The chemical problem at this site on protein-L-isoaspartate carboxylmethyltransferase is that greasy and charged groups lie side by side. Its strands expose aliphatic and aromatic side chains among aspartates and arginines, and an acidic loop runs along the edge. A binder has to cover the nonpolar surface without burying a charge that has no partner. Ours is a nanobody of 117 residues, and both chains are numbered sequentially, with no antibody numbering scheme.

The target sequence: MPFRTKELLEEWVAEFEPQTGGTIAIDVLRHDDGPGSDTGLIVVRLGRATTDVYLQPVRAGEACWEVHFNAREEHLVLDPAGVSELARELDKAVALCDFLAQKSADHIASH

The starting nanobody: QVQLQESGGGLVQPGGSLRLSCAASGFTSSIRAMRWYRQAPGEEREFVAFILWFADLTNYADSVKGRFTISRDNGKNTLYLQMNSLKPEDTAVYFCVAELARGRSSWGQGTQVTVSS

This is the structural model for those sequences.
């Protein structure tokens, strides 16, 4: 049975977003990753880094999530204010990752 | 708005290869991911391949794994599909799709691929 689908992750993200004050851009995509249970994908736009990070479960059927950062083609150069903003965005990505892990654990426990 | 234009389709013999291109223009900074879909006459559209636009995460339909490769050139705002070892069942109109911010999407017009035995 499908588990972390686009639709379910949209529900979880909608529950999470008010807790952030709406300060990070979170998109949920359909991964279409074959017959597996995890067809949804979460993408977070880091405004200062001009790149996206994506969040996926560590493994199928497991509650833990991880954040993926891509290799960059060029150096990232930020002034101190920009670094401070990136740190705030990263703190929220951590909170989202922890929230998704808790929602996953609860879902697994009740199904 | 994002506009998409596919090219590279044509007629090819079984076992042959084609490379499809999809040029994106407009507000391309809103693109999060790109896909290829295909549709044969009288059939539903079928997922072919997925690529995250600013990452190296890709996925493929089982029917094309090992034969097709999705790729992108962000400098040219262009998506590619390299199709090798083509079979008659790959015959279809191929559509490029941009997944945009806030759940929106944009579709190309399609390009015909015909694999004739």
């Amino acid at each position: 049975m499908p588990f972390r689908t686009k639709e379910l992750l949209e529900e979880w993200v909608a529950e999470f977003e008010p807790q952030t004050g709406g300060t990070i851009a979170i998109d949920v995509l359909r991964h279409d990753d074959g017959p597996g249970s995890d067809t949804g994908l979460i993408v977070v736009r880091l405004g200062r880094a001009t790149t996206d990070v994506y969040l996926q479960p560590v493994r199928a059927g497991e509650a833990c999530w991880e954040v993926h950062f891509n290799a960059r083609e060029e150096h990232l150069v930020l002034d101190p204010a920009g670094v401070s903003e990136l740190a705030r965005e990263l703190d929220k990505a951590v909170a989202l990752c922890d929230f998704l892990a808790q929602k996953s654990a609860d879902h697994i426990a009740s199904h | 708005q994002v506009q998409l234009q596919e090219s590279g389709g044509g007629l090819v013999q079984p076992g042959g290869s084609l490379r499809l291109s999809c040029a994106a223009s407009g507000f391309t900074s809103s693109i999060r991911a790109m896909r290829w879909y295909r549709q044969a006459p009288g059939e539903e559209r079928e997922f072919v391949a997925f690529i995250l636009w600013f990452a190296d995460l890709t996925n493929y339909a089982d029917s094309v794994k090992g034969r097709f490769t999705i790729s992108r050139d962000n400098g040219k705002n262009t998506l590619y599909l390299q199709m090798n070892s083509l079979k008659p069942e790959d015959t279809a109109v191929y559509f490029c799709v941009a997944e945009l911010a806030r759940g929106r999407s944009s579709w190309g017009q399609g390009t015909q691929v015909t694999v004739s035995s």

All the structures and binding effects here are computed, so however plausible they look, none has been measured. At the outset, the binder's CDR2 lays Phe50, Leu52 and Leu57 against target Leu41, while Arg32 in CDR1 and the backbone of Arg102 in CDR3 meet target Asp27. A script chooses the changes, and each mutant is compared with the parent sequence, meaning the best design up to that point.

As a variant of the starting design, R35F+F54Y+N59S+G103S is predicted to be a weaker binder. Phenylalanine at 35 rests on target Arg30 but cannot donate the arginine's hydrogen bond to that backbone, although binder Glu99 now supplies one. Position 54 trades a backbone bond to target Asn70 for packing on Asp52, Ser103 reaches target Lys6 and Glu10, and binder Ser29 lets go of target Arg45. No single change can be blamed, and none is kept.

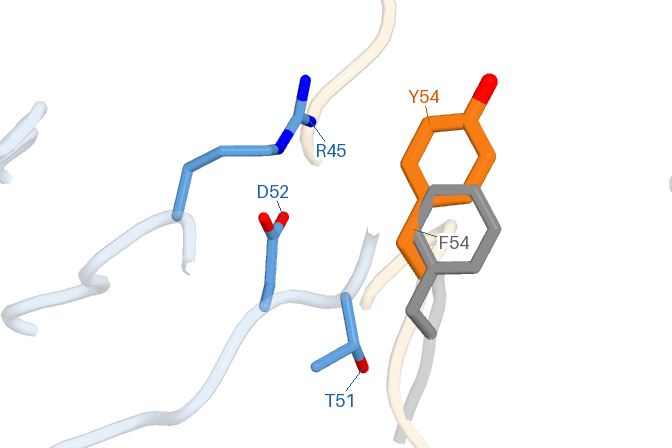
F54Y beside target Arg45, Thr51 and Asp52, with the old side chain gray, the new one orange and the target's residues blue. Only one of the repeated predictions is pictured each time, with dashes for its possible hydrogen bonds; only those that persist from model to model count as bonds in the text.

According to the structural model, L57K increases binding. The leucine in CDR2 packs on target Leu41 and Tyr54; lysine keeps that packing, adds His31 and hydrogen-bonds to Gln56. My reading is that its methylenes stand in for leucine while its amine reaches the polar rim. Binder Leu52, Phe54 and Ala55 also gain packing, and this mutant becomes the parent sequence.

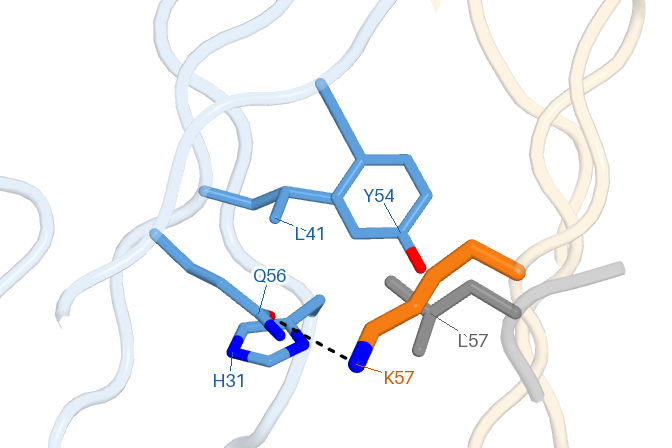
L57K with target His31, Leu41, Tyr54 and Gln56.

Per the run, A33Y appears to compromise predicted binding severely. The alanine in CDR1 only grazes target Leu29, and with tyrosine there the model finds no convincing complex. A light contact need not mean there is room for a ring.

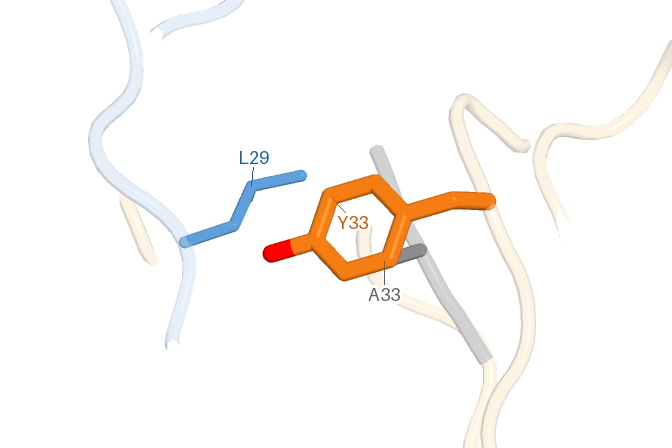
A33Y next to target Leu29.

Put simply, F50L+F54M+D56E+K57R is expected to make the binder stick far less tightly. In the parent sequence, Phe50 covers target Leu29, His31 and Leu41, Phe54 lies on Arg45 and Asp52, and Asp56 rests on Asn70. The changes look conservative, but they remove two CDR2 rings and alter the lysine's tip at once, and no reliable docking survives to show which matters.

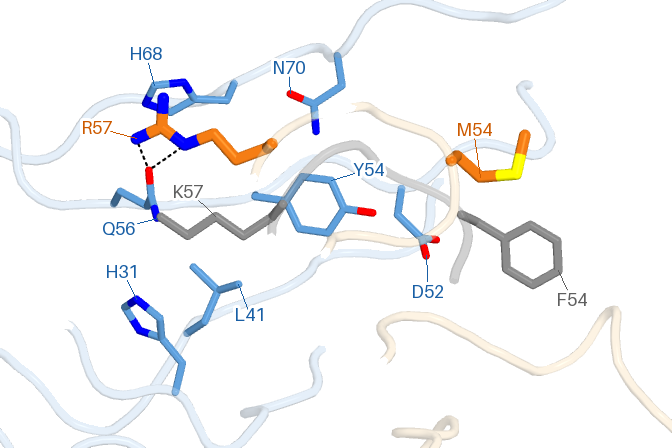
K57R and F54M among target His31, Leu41, Asp52, Tyr54, Gln56, His68 and Asn70.

Probably, S29N+S30L+R32I+A101S leaves the binder holding the target more tightly in the model. Binder Arg32 forms a salt bridge with target Asp27 but sits close to the like charge of Arg45. Isoleucine gives up both the attraction and the repulsion, and packs on Asp27, Leu29 and Val43. Binder Phe54 moves off target Arg45 onto Val43, Val53 and Tyr54. Asn29 keeps the backbone bond to target Arg45, while Leu30 and Ser101 make only glancing contact. Better nonpolar coverage is a plausible explanation, though the gain belongs to the set, and all four changes enter the parent sequence.

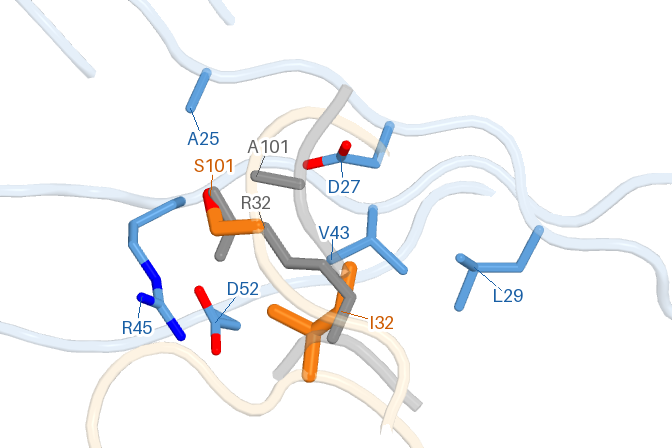
R32I and A101S with target Ala25, Asp27, Leu29, Val43, Arg45 and Asp52.

The I32L+F50I+L52A+R102N form of the binder is predicted to grip much less tightly, and has no trustworthy placement on the target. Binder Phe50 and Leu52 both pack on target Leu41, so shrinking them together plausibly hollows out the interface. The reshaped side chain at 32, and the loss of an arginine that lies on target Ala25, may also contribute.

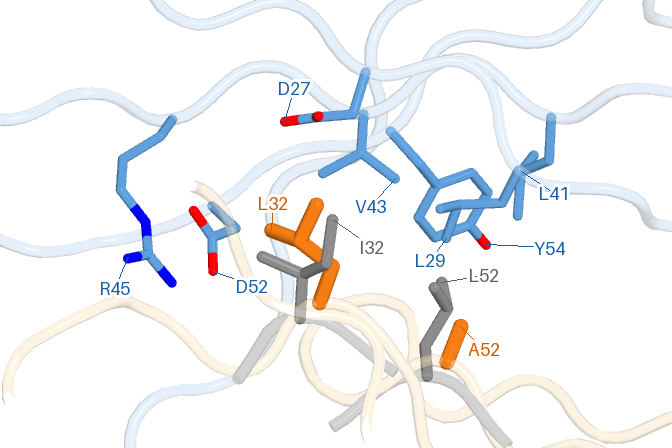
I32L and L52A, superimposed on the parent's pose, with target Asp27, Leu29, Leu41, Val43, Arg45, Asp52 and Tyr54.

As a variant of the parent sequence, A33F is a far weaker binder by prediction. Again a ring replaces the methyl group near target Leu29, and again the complex cannot be modelled with confidence. Phenylalanine lacks tyrosine's hydroxyl, so bulk is the likelier cause in both cases.

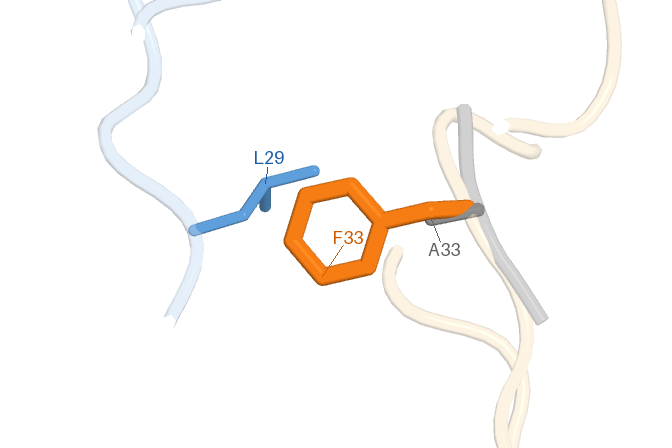
A33F, overlaid on the parent's pose, beside target Leu29.

According to the structural model, L52K sharply decreases binding, leaving no credible bound arrangement. Binder Leu52 packs on target Leu41 and Tyr54, just as Leu57 originally does, yet the same substitution has the opposite effect. I infer that position 52 is more enclosed, needing leucine's shape and offering an amine no polar partner.

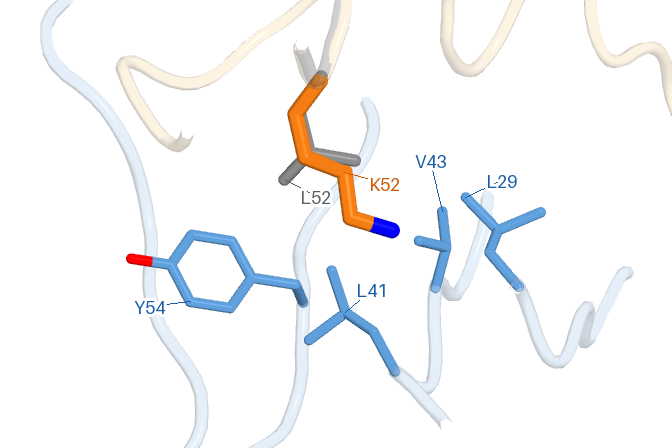
L52K, placed in the parent's pose, with target Leu29, Leu41, Val43 and Tyr54.

Per the run, L30Y+L52I+T58Y+N59Y appears to cut predicted binding substantially. Ile52 still reaches target Leu41 and Tyr54, and the tyrosines at 30 and 58 find little or nothing to touch. Tyr59 stays on target His31 but lacks the asparagine's hydrogen bond to the Asp32 backbone. Binder Lys57 also loses target Leu41 and Gln56, which suggests that this end of CDR2 is unsettled, despite new packing of binder Ala33 on target Leu29.

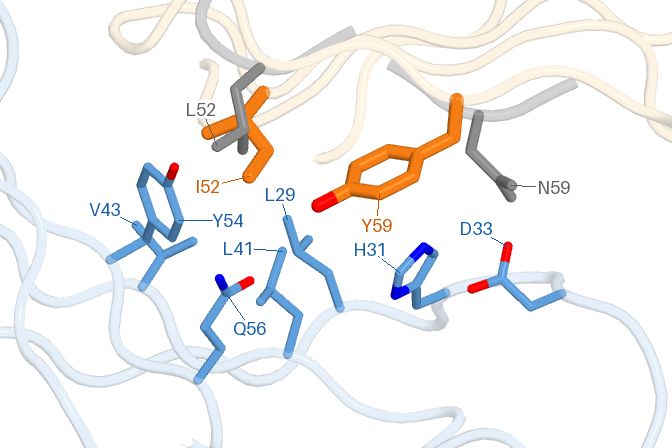
L52I and N59Y among target Leu29, His31, Asp33, Leu41, Val43, Tyr54 and Gln56.

Put simply, N29S+I32R+K57P+S101A should make the binder stick far less tightly, as modelled, and no dependable complex emerges. Three of these changes restore starting residues that were compatible with docking, so suspicion falls on the proline. In the current parent sequence, Lys57 makes a salt bridge with target Asp33 as well as its bond to Gln56. Proline can make neither and constrains the backbone, though it is not tested alone.

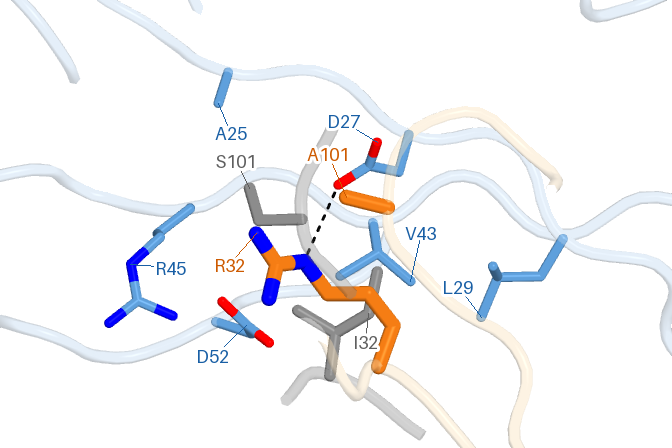
I32R and S101A with target Ala25, Asp27, Leu29, Val43, Arg45 and Asp52.

Probably, I32V+F50H+F54M+S101D leaves the binder much more loosely attached, since the prediction settles on no clear binding mode. Valine shortens the side chain on target Leu29 and Val43, histidine makes position 50 more polar, and methionine replaces the ring on Val43 and Tyr54. The new aspartate would also sit near target Asp27. Any of these could be costly.

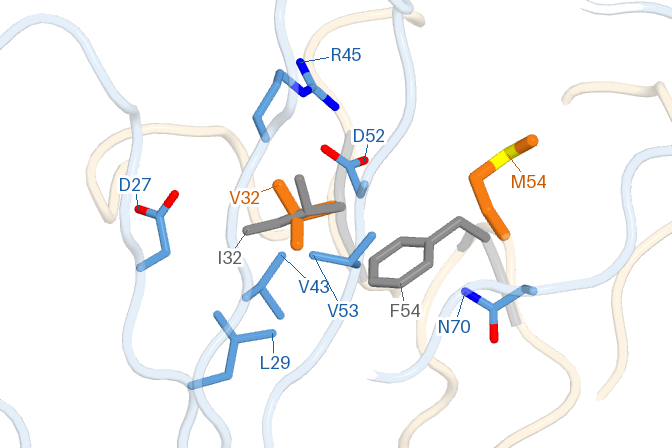
I32V and F54M, mapped onto the parent's pose, with target Asp27, Leu29, Val43, Arg45, Asp52, Val53 and Asn70.

The N29S+K57L+S101A+R102G form is predicted to grip the target less tightly. Ser29 and Gly102 keep their bonds to target Arg45 and Asp27, as one would expect of backbone interactions, but glycine loses the packing on Ala25. Leu57 covers target His31, Leu41 and Tyr54 without the links to Asp33 and Gln56. That agrees with the earlier advantage of lysine, although the other changes may share the cost.

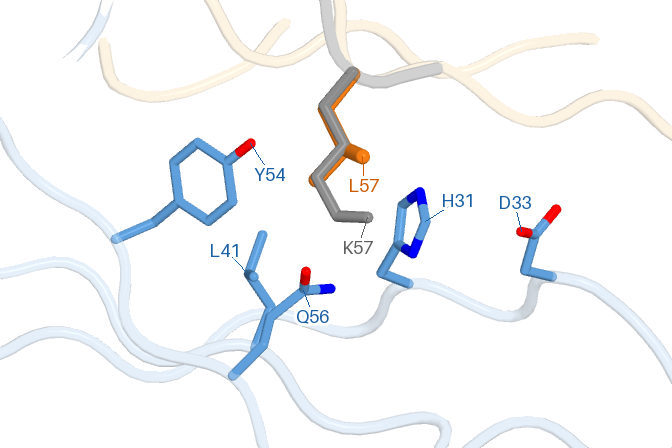
K57L against target His31, Asp33, Leu41, Tyr54 and Gln56.

As a variant of the parent sequence, L30S+I32L+K57L+S101A is computed to be a weaker binder. Position 57 again loses its polar partners. Binder Leu32 touches target Asp27 and Leu29 but misses Val43, and Phe54 leaves target Val43, Val53 and Tyr54. The complex still forms, so leucine at 32 is unlikely by itself to explain the collapse of I32L+F50I+L52A+R102N.

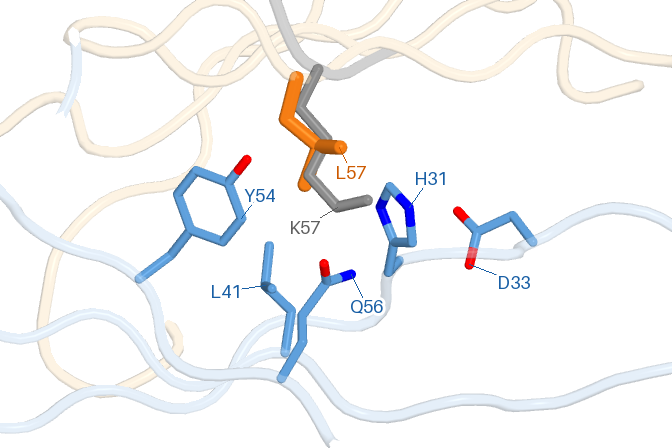
K57L in this mutant, with target His31, Asp33, Leu41, Tyr54 and Gln56.

According to the structural model, R102W decreases binding. Tryptophan in CDR3 keeps the backbone bond to target Asp27 and extends the packing from Ala25 to Ile24, so more contact is not necessarily better. Losing a positive charge near Asp27 may matter, as may binder Phe54 slipping off target Tyr54.

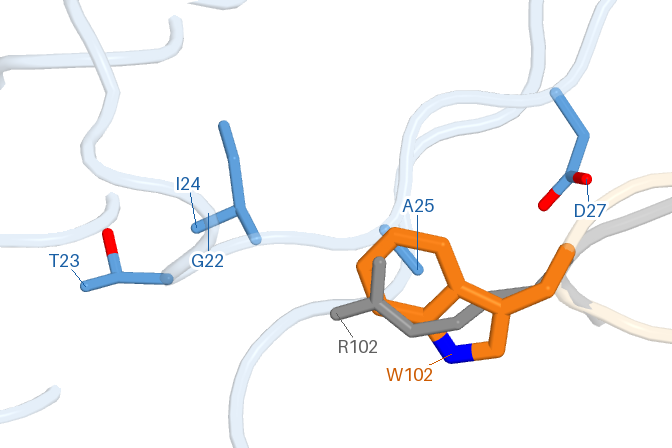
R102W alongside target Gly22, Thr23, Ile24, Ala25 and Asp27.

Per the run, L30V appears to compromise modelled binding. Either side chain only brushes target Arg45, and CDR2 even gains contacts with target Asn70 and Tyr54. The contacts do not explain this result.

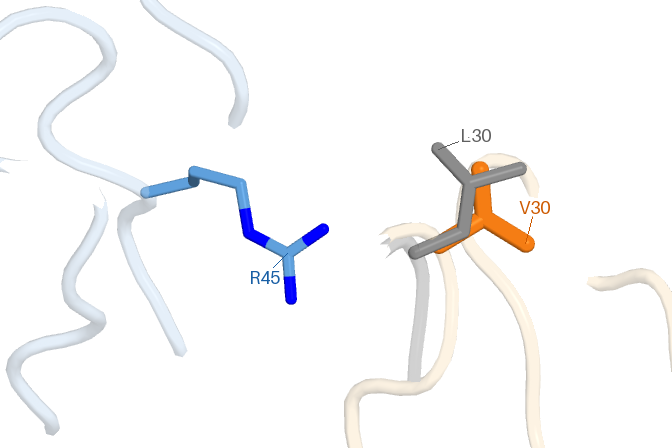
L30V near target Arg45.

Put simply, I32T is predicted to make the binder stick far less tightly. Threonine still touches target Leu29 and Val43 but no longer packs on Asp27, and binder Phe54 loses target Val43, Val53 and Tyr54. Both residues are beta-branched, so the smaller size and the hydroxyl on a greasy patch are the likely liabilities. This single change shows that the identity of residue 32 matters in its own right.

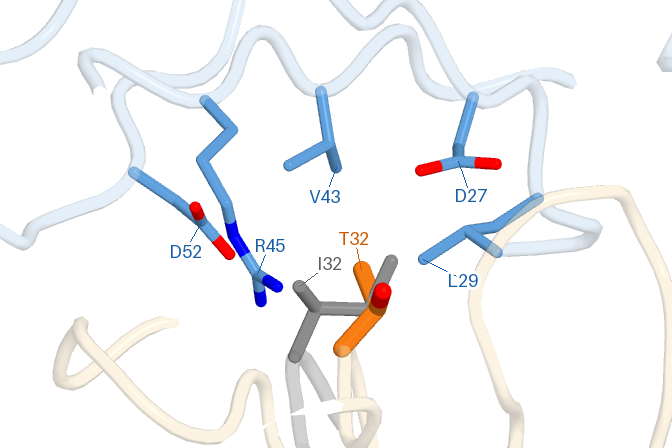
I32T with target Asp27, Leu29, Val43, Arg45 and Asp52.

Probably, I31V+F50L+E99Y+L100I leaves the binder with much lower predicted affinity, and its position on the target becomes uncertain. Binder Ile31 bonds to target Arg45 through its backbone and Leu100 hardly reaches Asp27, so I would look first at Phe50 and Glu99, which both pack on target Leu29. Every mutant lacking Phe50 has lost its docking, though always with other changes present.

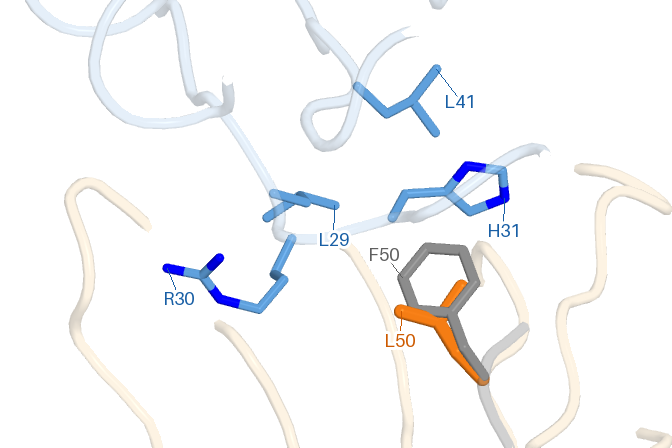
F50L, superimposed on the parent's pose, with target Leu29, Arg30, His31 and Leu41.

The L30I form of the binder is expected to grip less tightly. Like leucine, isoleucine scarcely meets target Arg45, but binder Phe54 comes away from target Val43, Val53 and Tyr54. Valine keeps those contacts and also fares worse, so a common cause might be the effect of beta-branching on the shape of CDR1.

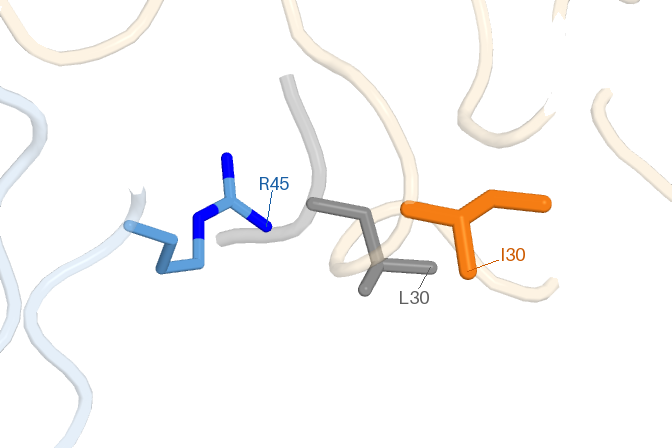
L30I near target Arg45.

As a variant of the parent sequence, R35E is predicted to be about as effective a binder. Glutamate gives up the packing on target Arg30 and the bond to its backbone, while binder Phe54 gains a backbone bond to target Asn70. The arginine's contacts seem dispensable, or are perhaps offset by a more favorable charge near Arg30. The change is not carried forward.

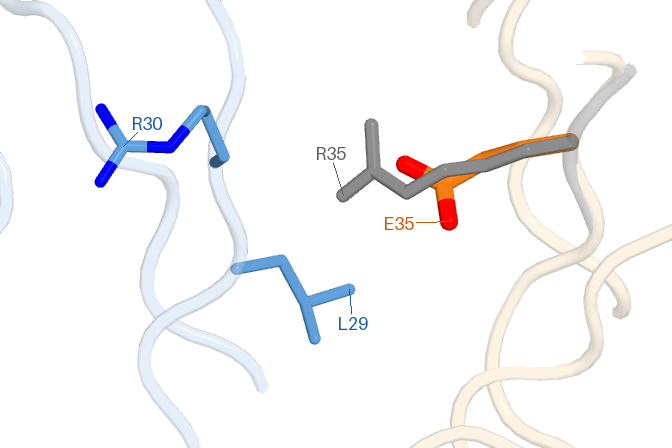
R35E with target Leu29 and Arg30.

The best design overall therefore carries S29N+S30L+R32I+L57K+A101S. It is predicted to bind far better than the start, with moderate confidence in the modelled interface.

Its sequence: QVQLQESGGGLVQPGGSLRLSCAASGFTNLIIAMRWYRQAPGEEREFVAFILWFADKTNYADSVKGRFTISRDNGKNTLYLQMNSLKPEDTAVYFCVAELSRGRSSWGQGTQVTVSS

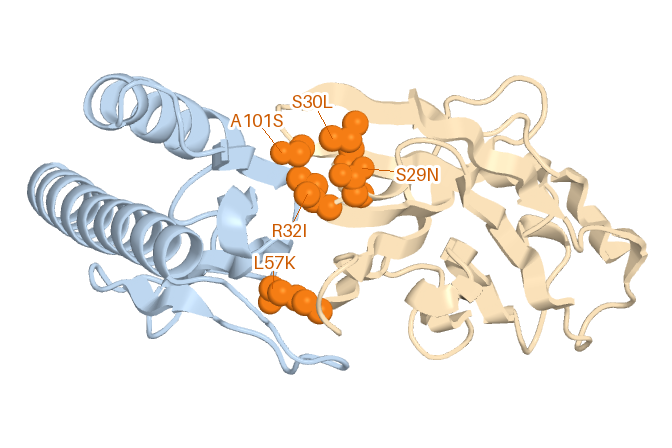
The whole final complex, with the target pale blue, the binder pale orange and the side chains that differ from the start as orange spheres.

What the predictions favor is close nonpolar coverage of target Leu29, Leu41, Val43 and Tyr54, with polar groups kept to the rim. On the binder, that means isoleucine at 32, leucine at 52 and phenylalanine at 50 and 54, although the evidence for the two rings comes only from combined changes. Position 57 does best with lysine, which packs along its length and ends by target Asp33 and Gln56. Backbone bonds from binder residues 29 and 31 to target Arg45, and from 102 and 103 to Asp27, secure the edge, and Asn59 adds a bond to the target's acidic loop. Leucine is preferred at 30 despite its slight contact, and arginine at 102, whereas 35 accepts either charge.

The predictions argue against an aromatic ring at 33, lysine at 52, a small polar side chain at 32, beta-branching at 30 and tryptophan at 102. They also discourage remodelling several of the CDR2 packing residues together, even with substitutions that look conservative.